# Designing a minibinder against flagellar FliJ

The target is the flagellar FliJ protein from the Bacteroidota/Chlorobiota group.

Target sequence: MFNIEEMLDKIEGNTDKIADILACEGRLDIEQIKELSNLYDKRQEMLDGLKEWYKTEEAIEYFKKKENTFEKRITAITDKDKKQLDNIEKRANDLKSKLKEMRKQKSVLIYSKEI

Starting binder: DDDNFIKIIMLPNALTKALIKMIASIENDEDNSDEAEDSLDDVIDDIKNFKKSLDKGNSEDDLEPLLKKMMSAYDKIKDDD

The predicted pose of the binder on its target:
């Protein structure tokens, strides 16, 4: 009934859609945030299904075959996940730099008032 | 081993969603406070630690405390709108 290769394809496709949104320049608007939330919710459902499949006898039979395409597919998905975290970190760093610059200006004004 | 791969790919989507909402809220809120700057410092550090844990192939048991810390920190930050 469920094809593990198709499930992995769906997870990868979902992950690619998230990456496309996060790669956009500028601020994320409310519609983009709503779409990301929906994509992550759907991703969670697929990963829950994968976790349950992993416990089944069908999965045990699948892993008895010496072909380890599953591990390679999971590693590819995990690498994409790390890229999403890199994108989020970059956005946070850019925002931090802007706030730090504005704080320096405010601190200079405070010191000259006290002097 | 294979169990670790499954647990790692169960990357907490709720955490990533919360991170995106937090960053977007700060970008769209022109009230720039020391609290916003401190929150960004915590986010950046938590992301770095989380990525290190993923790179080293840590199990779910190693990642769960970090996730709880990050989720608690983000509960204290303004929601969207």

Every structure shown and every gain, loss or tie described is a computational estimate, not a measurement.

## Phe5Met

Problem: What happens when a flexible side chain replaces a ring in binder helix 1?

Solution: Phe5Met is predicted to strengthen binding and becomes the parent. Phenylalanine touches the target's Glu71; methionine also reaches Ile74, perhaps because it can bend into a closer fit.

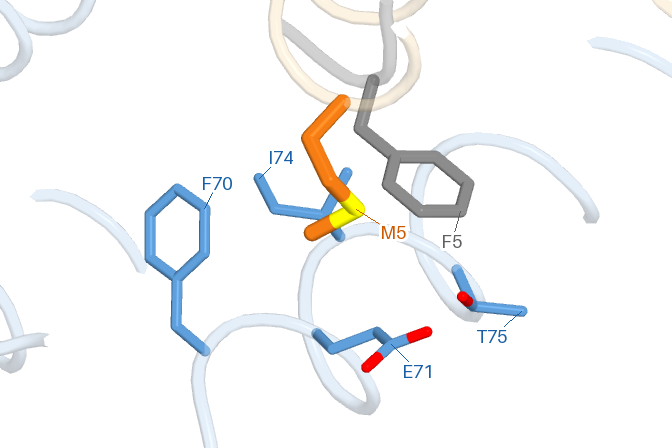
Phe5Met beside target Phe70, Glu71, Ile74 and Thr75, with the old side chain gray, the new orange and the target blue. In every panel, a dashed line is a polar contact in that particular model; some don't hold up in repeat predictions, and the text doesn't count them.

## Ala14Val/Leu19Ile/Glu27Leu

Problem: How does helix 1 take these branched, nonpolar replacements?

Solution: The modelled interface deteriorates, so the parent stays. Val14 only grazes the target's Gln44, and Ile19 its Ile88. Position 27 trades target Arg27 for Ile30 and Ile33, while binder Lys17, Ile20 and Ile23 lose some packing. No single mutation can be blamed.

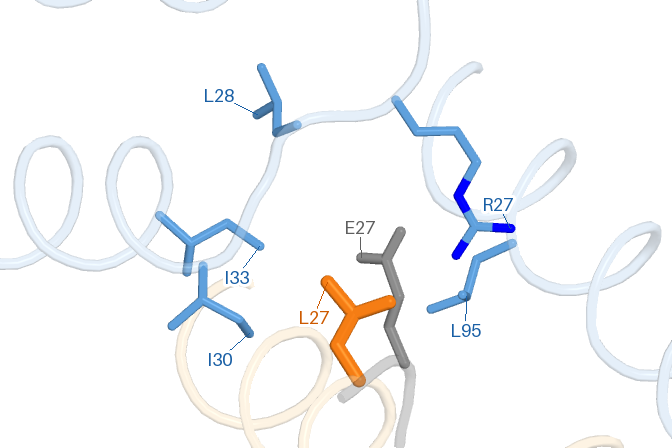
Glu27Leu near target Arg27, Ile30, Ile33 and Leu95, with the old binder superimposed on the new pose.

## Asp3Leu/Pro12Ala/Ile20Leu

Problem: What follows from changing an acid, a proline and an isoleucine in helix 1?

Solution: This variant outperforms in silico and becomes the parent. Asp3 merely brushes the target's Tyr54, whereas Leu3 rests against Tyr54 and Lys51. Ala12 gains target Asp81, and removing proline may steady the helix. Leu20 keeps target Leu22, Tyr40 and Ile88 but loses Leu36. The contributions cannot be separated.

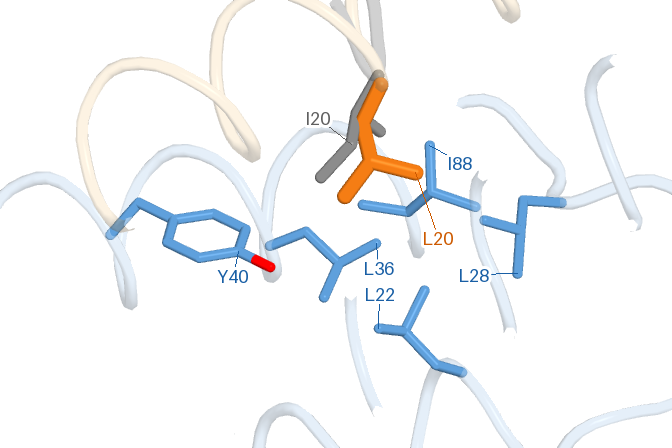
Ile20Leu among target Leu22, Leu36, Tyr40 and Ile88.

## Lys17His

Problem: Can histidine stand in for this helix 1 lysine?

Solution: Predicted binding is about unchanged, and the parent stays. A salt bridge to the target's Asp41 gives way to a hydrogen bond with Ser37, while Tyr40 packing persists. The exchange seems roughly even.

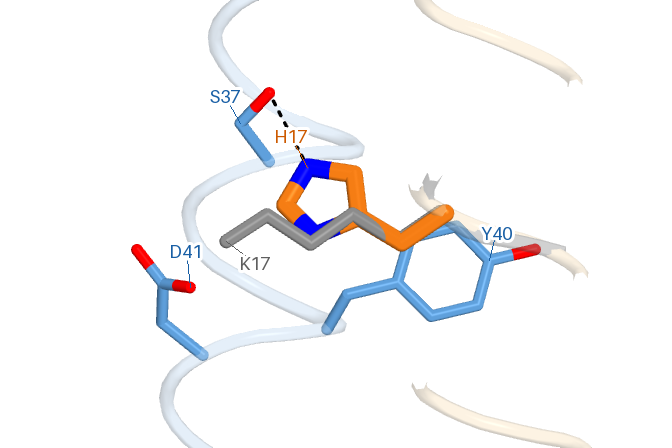
Lys17His beside target Ser37, Tyr40 and Asp41.

## Asp75Lys

Problem: Does reversing a charge in binder helix 3 matter?

Solution: The variant ties in silico and is set aside. Neither side chain makes lasting contact with the target, which probably explains the indifference.

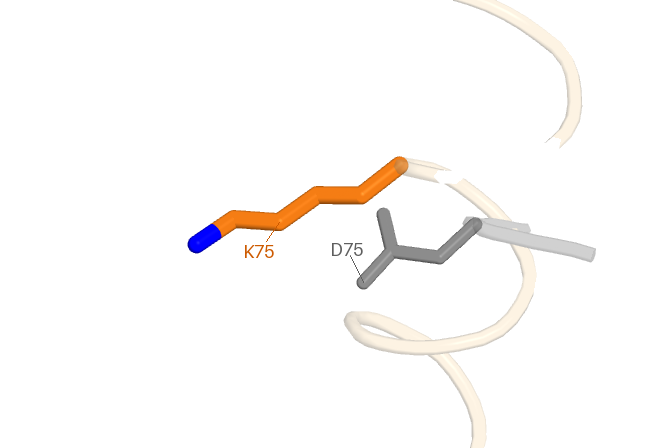
Asp75Lys, with no target residue close enough to draw.

## Leu3Asn/Met5Phe/Lys21Arg

Problem: What if helix 1 takes an amide, a ring and an arginine?

Solution: This is expected to be a weaker binder and is dropped. Asn3 loses the target's Lys51, and Arg21 finds no stable partner. Phe5 exchanges target Glu71 and Thr75 for Tyr54 and Phe70, while binder Asp2 loses target Phe63 and Phe70. The decline agrees with the earlier preference for methionine, though the other mutations may contribute.

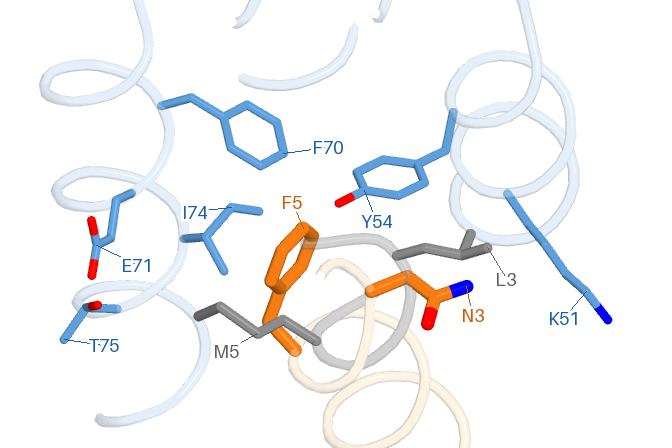
Met5Phe and Leu3Asn near target Lys51, Tyr54, Phe70, Glu71 and Ile74.

## Leu3Thr/Ile44Thr/Lys48Arg

Problem: How do threonines in helices 1 and 2 fare alongside an arginine?

Solution: The modelled interface holds level, and the parent remains. Thr3 loses the target's Lys51, Thr44 shifts from Ala92 and Asn93 to Glu89, and Arg48 lets go of Glu89. The contacts do not explain why these losses cost so little.

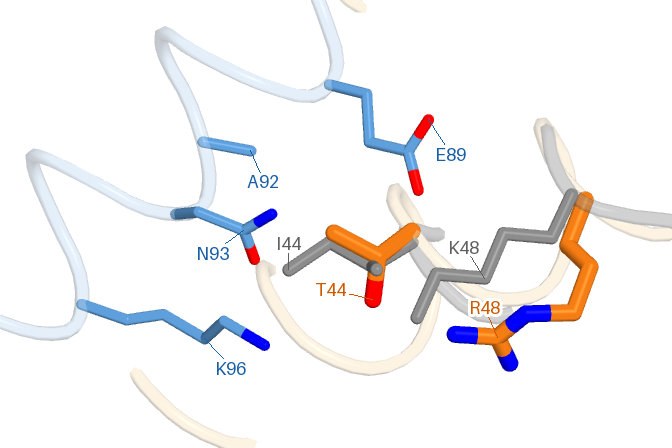
Ile44Thr and Lys48Arg near target Glu89, Ala92 and Asn93.

## Ile9Val

Problem: What does trimming one carbon from this helix 1 residue do?

Solution: Predicted binding barely moves, so Ile9 stays. Valine no longer reaches the target's Ile74 but retains Leu47 and Ile77, which apparently suffice.

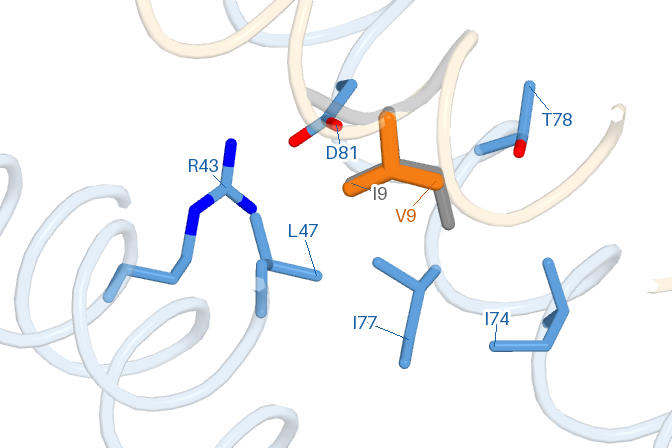
Ile9Val near target Leu47, Ile74 and Ile77.

## Asp34Glu

Problem: Does the length of this helix 2 acid matter?

Solution: The variant performs like the parent in silico and is not kept. Both acids form a salt bridge with the target's Arg103, and glutamate's added packing there brings no evident benefit.

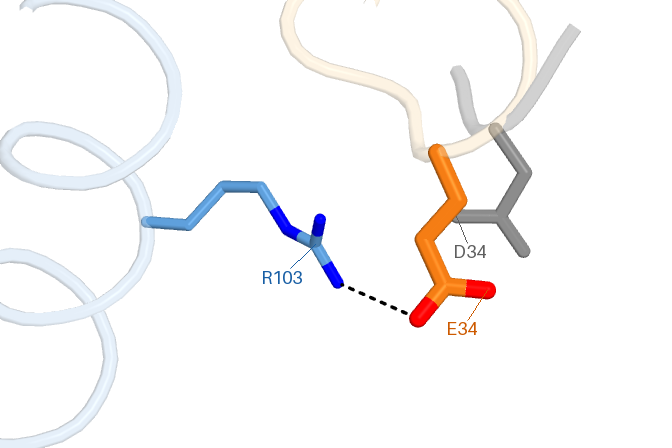
Asp34Glu beside target Arg103.

## Asn13Tyr/Glu27Tyr/Ile44Ser

Problem: What comes of tyrosines in helix 1 and a serine in helix 2?

Solution: The combination is predicted to diminish binding sharply and is discarded. Tyr13 loses asparagine's hydrogen bonds to the target's Arg43 and Tyr40 backbone. Tyr27 spreads along the target's Arg27 loop, and Ser44 swaps packing on Ala92 and Asn93 for a hydrogen bond to Glu89. Losing Asn13's polar fit is a plausible cause, but it is not isolated.

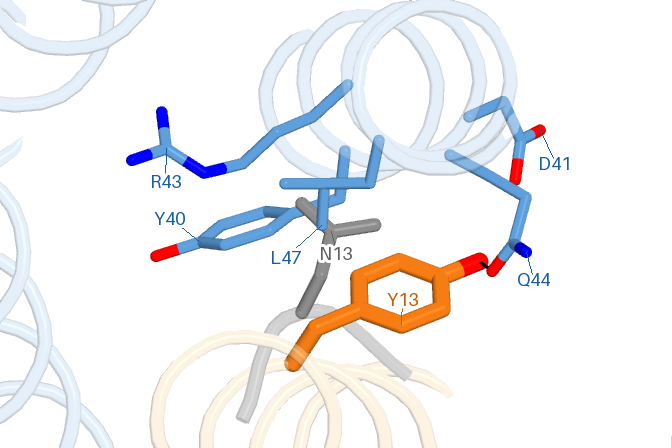
Asn13Tyr near target Tyr40, Arg43 and Gln44.

## Asp2Pro/Thr16Ser/Leu19Ile

Problem: How does helix 1 respond to an early proline and subtler changes further along?

Solution: The modelled interface improves, and this variant becomes the parent. Pro2 keeps the target's Tyr54, Phe63 and Phe70 without placing a negative charge near Glu71; proline also suits a helix's first turn. Ser16 retains target Tyr40 but loses Leu85 and Ile88, while Ile19 still meets Ile88. Binder Glu27 gains a salt bridge to target Arg27. Relieved repulsion may help, although no mutation is tested alone.

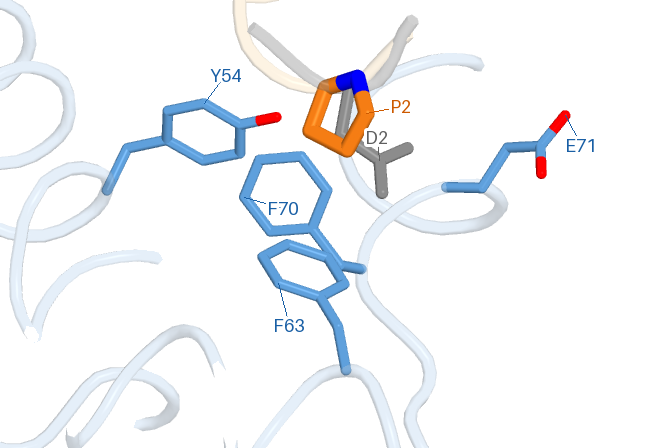
Asp2Pro beside target Tyr54, Phe63, Phe70 and Glu71.

## Ile9Val/Lys17His/Glu27Leu

Problem: What happens when these earlier mutations meet in one helix?

Solution: The variant is expected to bind about as well as the parent, which stays. Val9 loses the target's Ile74, and His17 trades Asp41 for Ser37. Leu27 gives up its polar bonds to target Arg27 but still lies against Arg27 and Leu95, suggesting that glutamate is dispensable here.

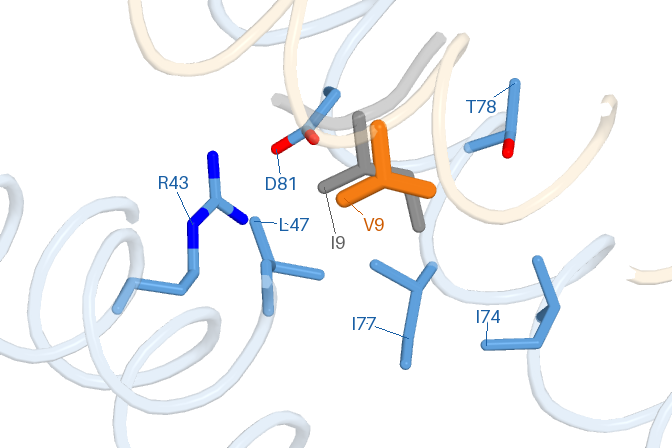
Ile9Val among target Leu47, Ile74 and Ile77.

## Leu40Gln/Lys48Arg/Lys51Arg

Problem: How does helix 2 handle a glutamine and a pair of arginines?

Solution: The variant underperforms badly in silico and is dropped. Gln40 hydrogen-bonds to the target's Lys96 but abandons Ala92 and Leu95. Arg48 gains a salt bridge to target Glu89, and Arg51 preserves those to Asp86 and Glu89. Since Lys48Arg appears in an earlier tie, lost nonpolar packing at position 40 is a reasonable suspect.

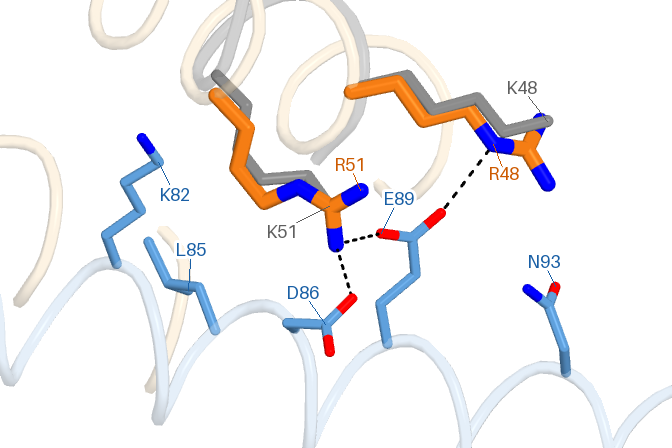
Lys51Arg and Lys48Arg near target Lys82, Asp86 and Glu89.

## Lys17His

Problem: What does this mutation do alone on the current parent?

Solution: Predicted binding stays level, and lysine is retained. Histidine again exchanges the target's Asp41 for Ser37, so either polar partner seems adequate.

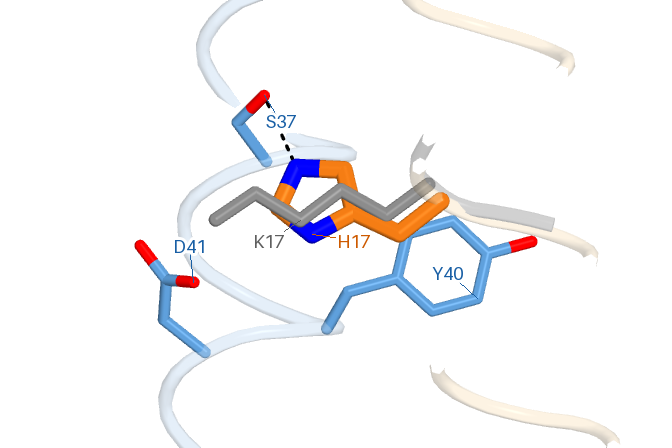
Lys17His near target Ser37, Tyr40 and Asp41.

## Ile9Val

Problem: And how does the current parent take valine alone at position 9?

Solution: The modelled interface is about as good, so the parent stays. Valine keeps the target's Leu47 and Ile77, and its loss of Ile74 again appears affordable.

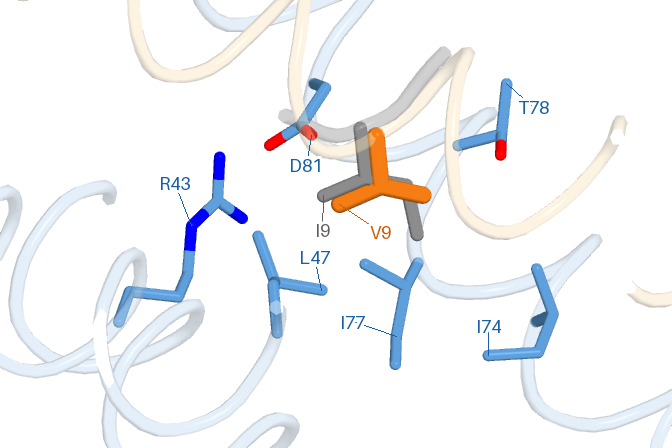
Ile9Val beside target Leu47, Ile74 and Ile77.

## Asp1Thr/Lys48Ile/Phe50Asn

Problem: What results from changing the binder's first residue and swapping polarity at these helix 2 sites?

Solution: The variant is predicted to weaken binding greatly and is discarded. Thr1 loses a marginal touch on the target's Tyr54. Ile48 still meets Glu89, without a complementary charge, and Asn50 loses Leu85. Removing the phenylalanine may cost both target packing and helix stability, though the blame could be shared.

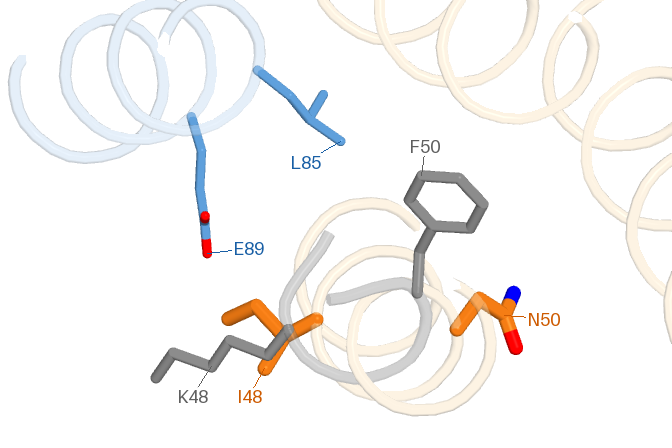
Lys48Ile and Phe50Asn near target Leu85 and Glu89.

## Leu40Phe

Problem: What does a larger hydrophobic residue do at this helix 2 position?

Solution: Leu40Phe is expected to be a much weaker binder, so leucine stays. The ring keeps the target's Ala92 and Leu95 but loses Lys96. Binder Glu37 also loses its salt bridge to target Lys100, and binder Asp41 its packing on Lys96. Together with the glutamine variant, this suggests that both shape and nonpolar character matter.

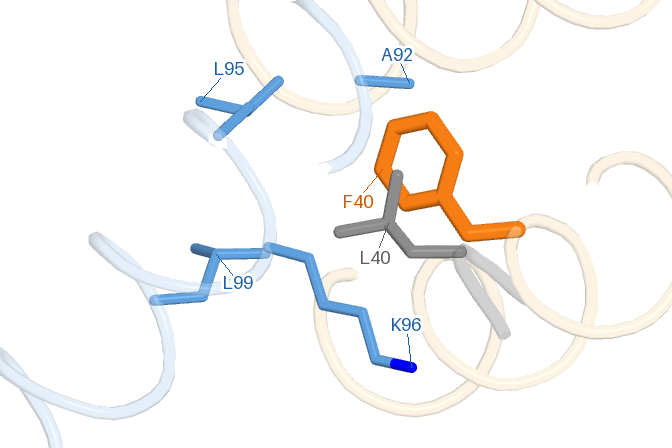
Leu40Phe among target Ala92, Leu95, Lys96 and Leu99.

## The resulting design

The best design carries Asp2Pro/Asp3Leu/Phe5Met/Pro12Ala/Thr16Ser/Leu19Ile/Ile20Leu. It is predicted to bind far more strongly than the starting binder, with a confidently modelled interface.

Final binder: DPLNMIKIIMLANALSKAILKMIASIENDEDNSDEAEDSLDDVIDDIKNFKKSLDKGNSEDDLEPLLKKMMSAYDKIKDDD

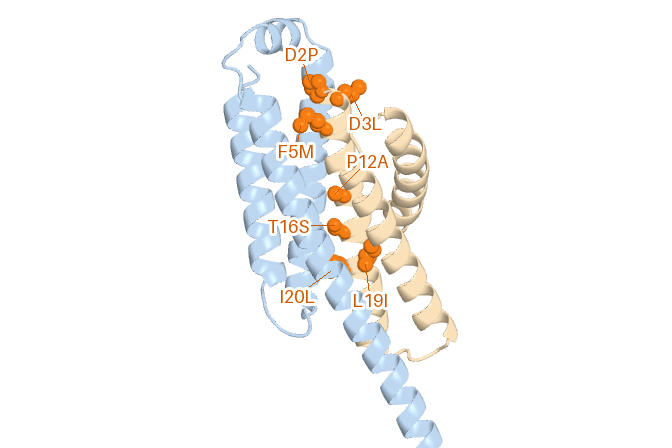
The final complex, with the target pale blue, the binder pale orange and side chains changed from the start as orange spheres.

## What the target wants

Along binder helix 1, the predictions favor nonpolar packing: Pro2 and Leu3 on the target's Tyr54, flexible Met5 against its Ile74, isoleucine or valine at position 9 on its Leu47, and Leu20 between its Leu22, Tyr40 and Ile88. Among these sit polar partners, with Asn13 bonding to target Tyr40 and Arg43, and lysine or histidine serving at position 17. Support for Pro2, Leu3, Ala12, Ser16, Ile19 and Leu20 comes only from combined mutations.

Along helix 2, the predictions favor keeping Leu40 against the target's Ala92, Leu95 and Lys96, and probably Phe50 against its Leu85. Complementary charges flank them: either acid at position 34 meets target Arg103, and binder Lys51 meets target Asp86 and Glu89.

The clearest thing to avoid is an aromatic ring at position 40. With less certainty, the predictions also discourage polar residues at 40 or 50, tyrosine at 13, and an acid at position 2 near the target's Glu71.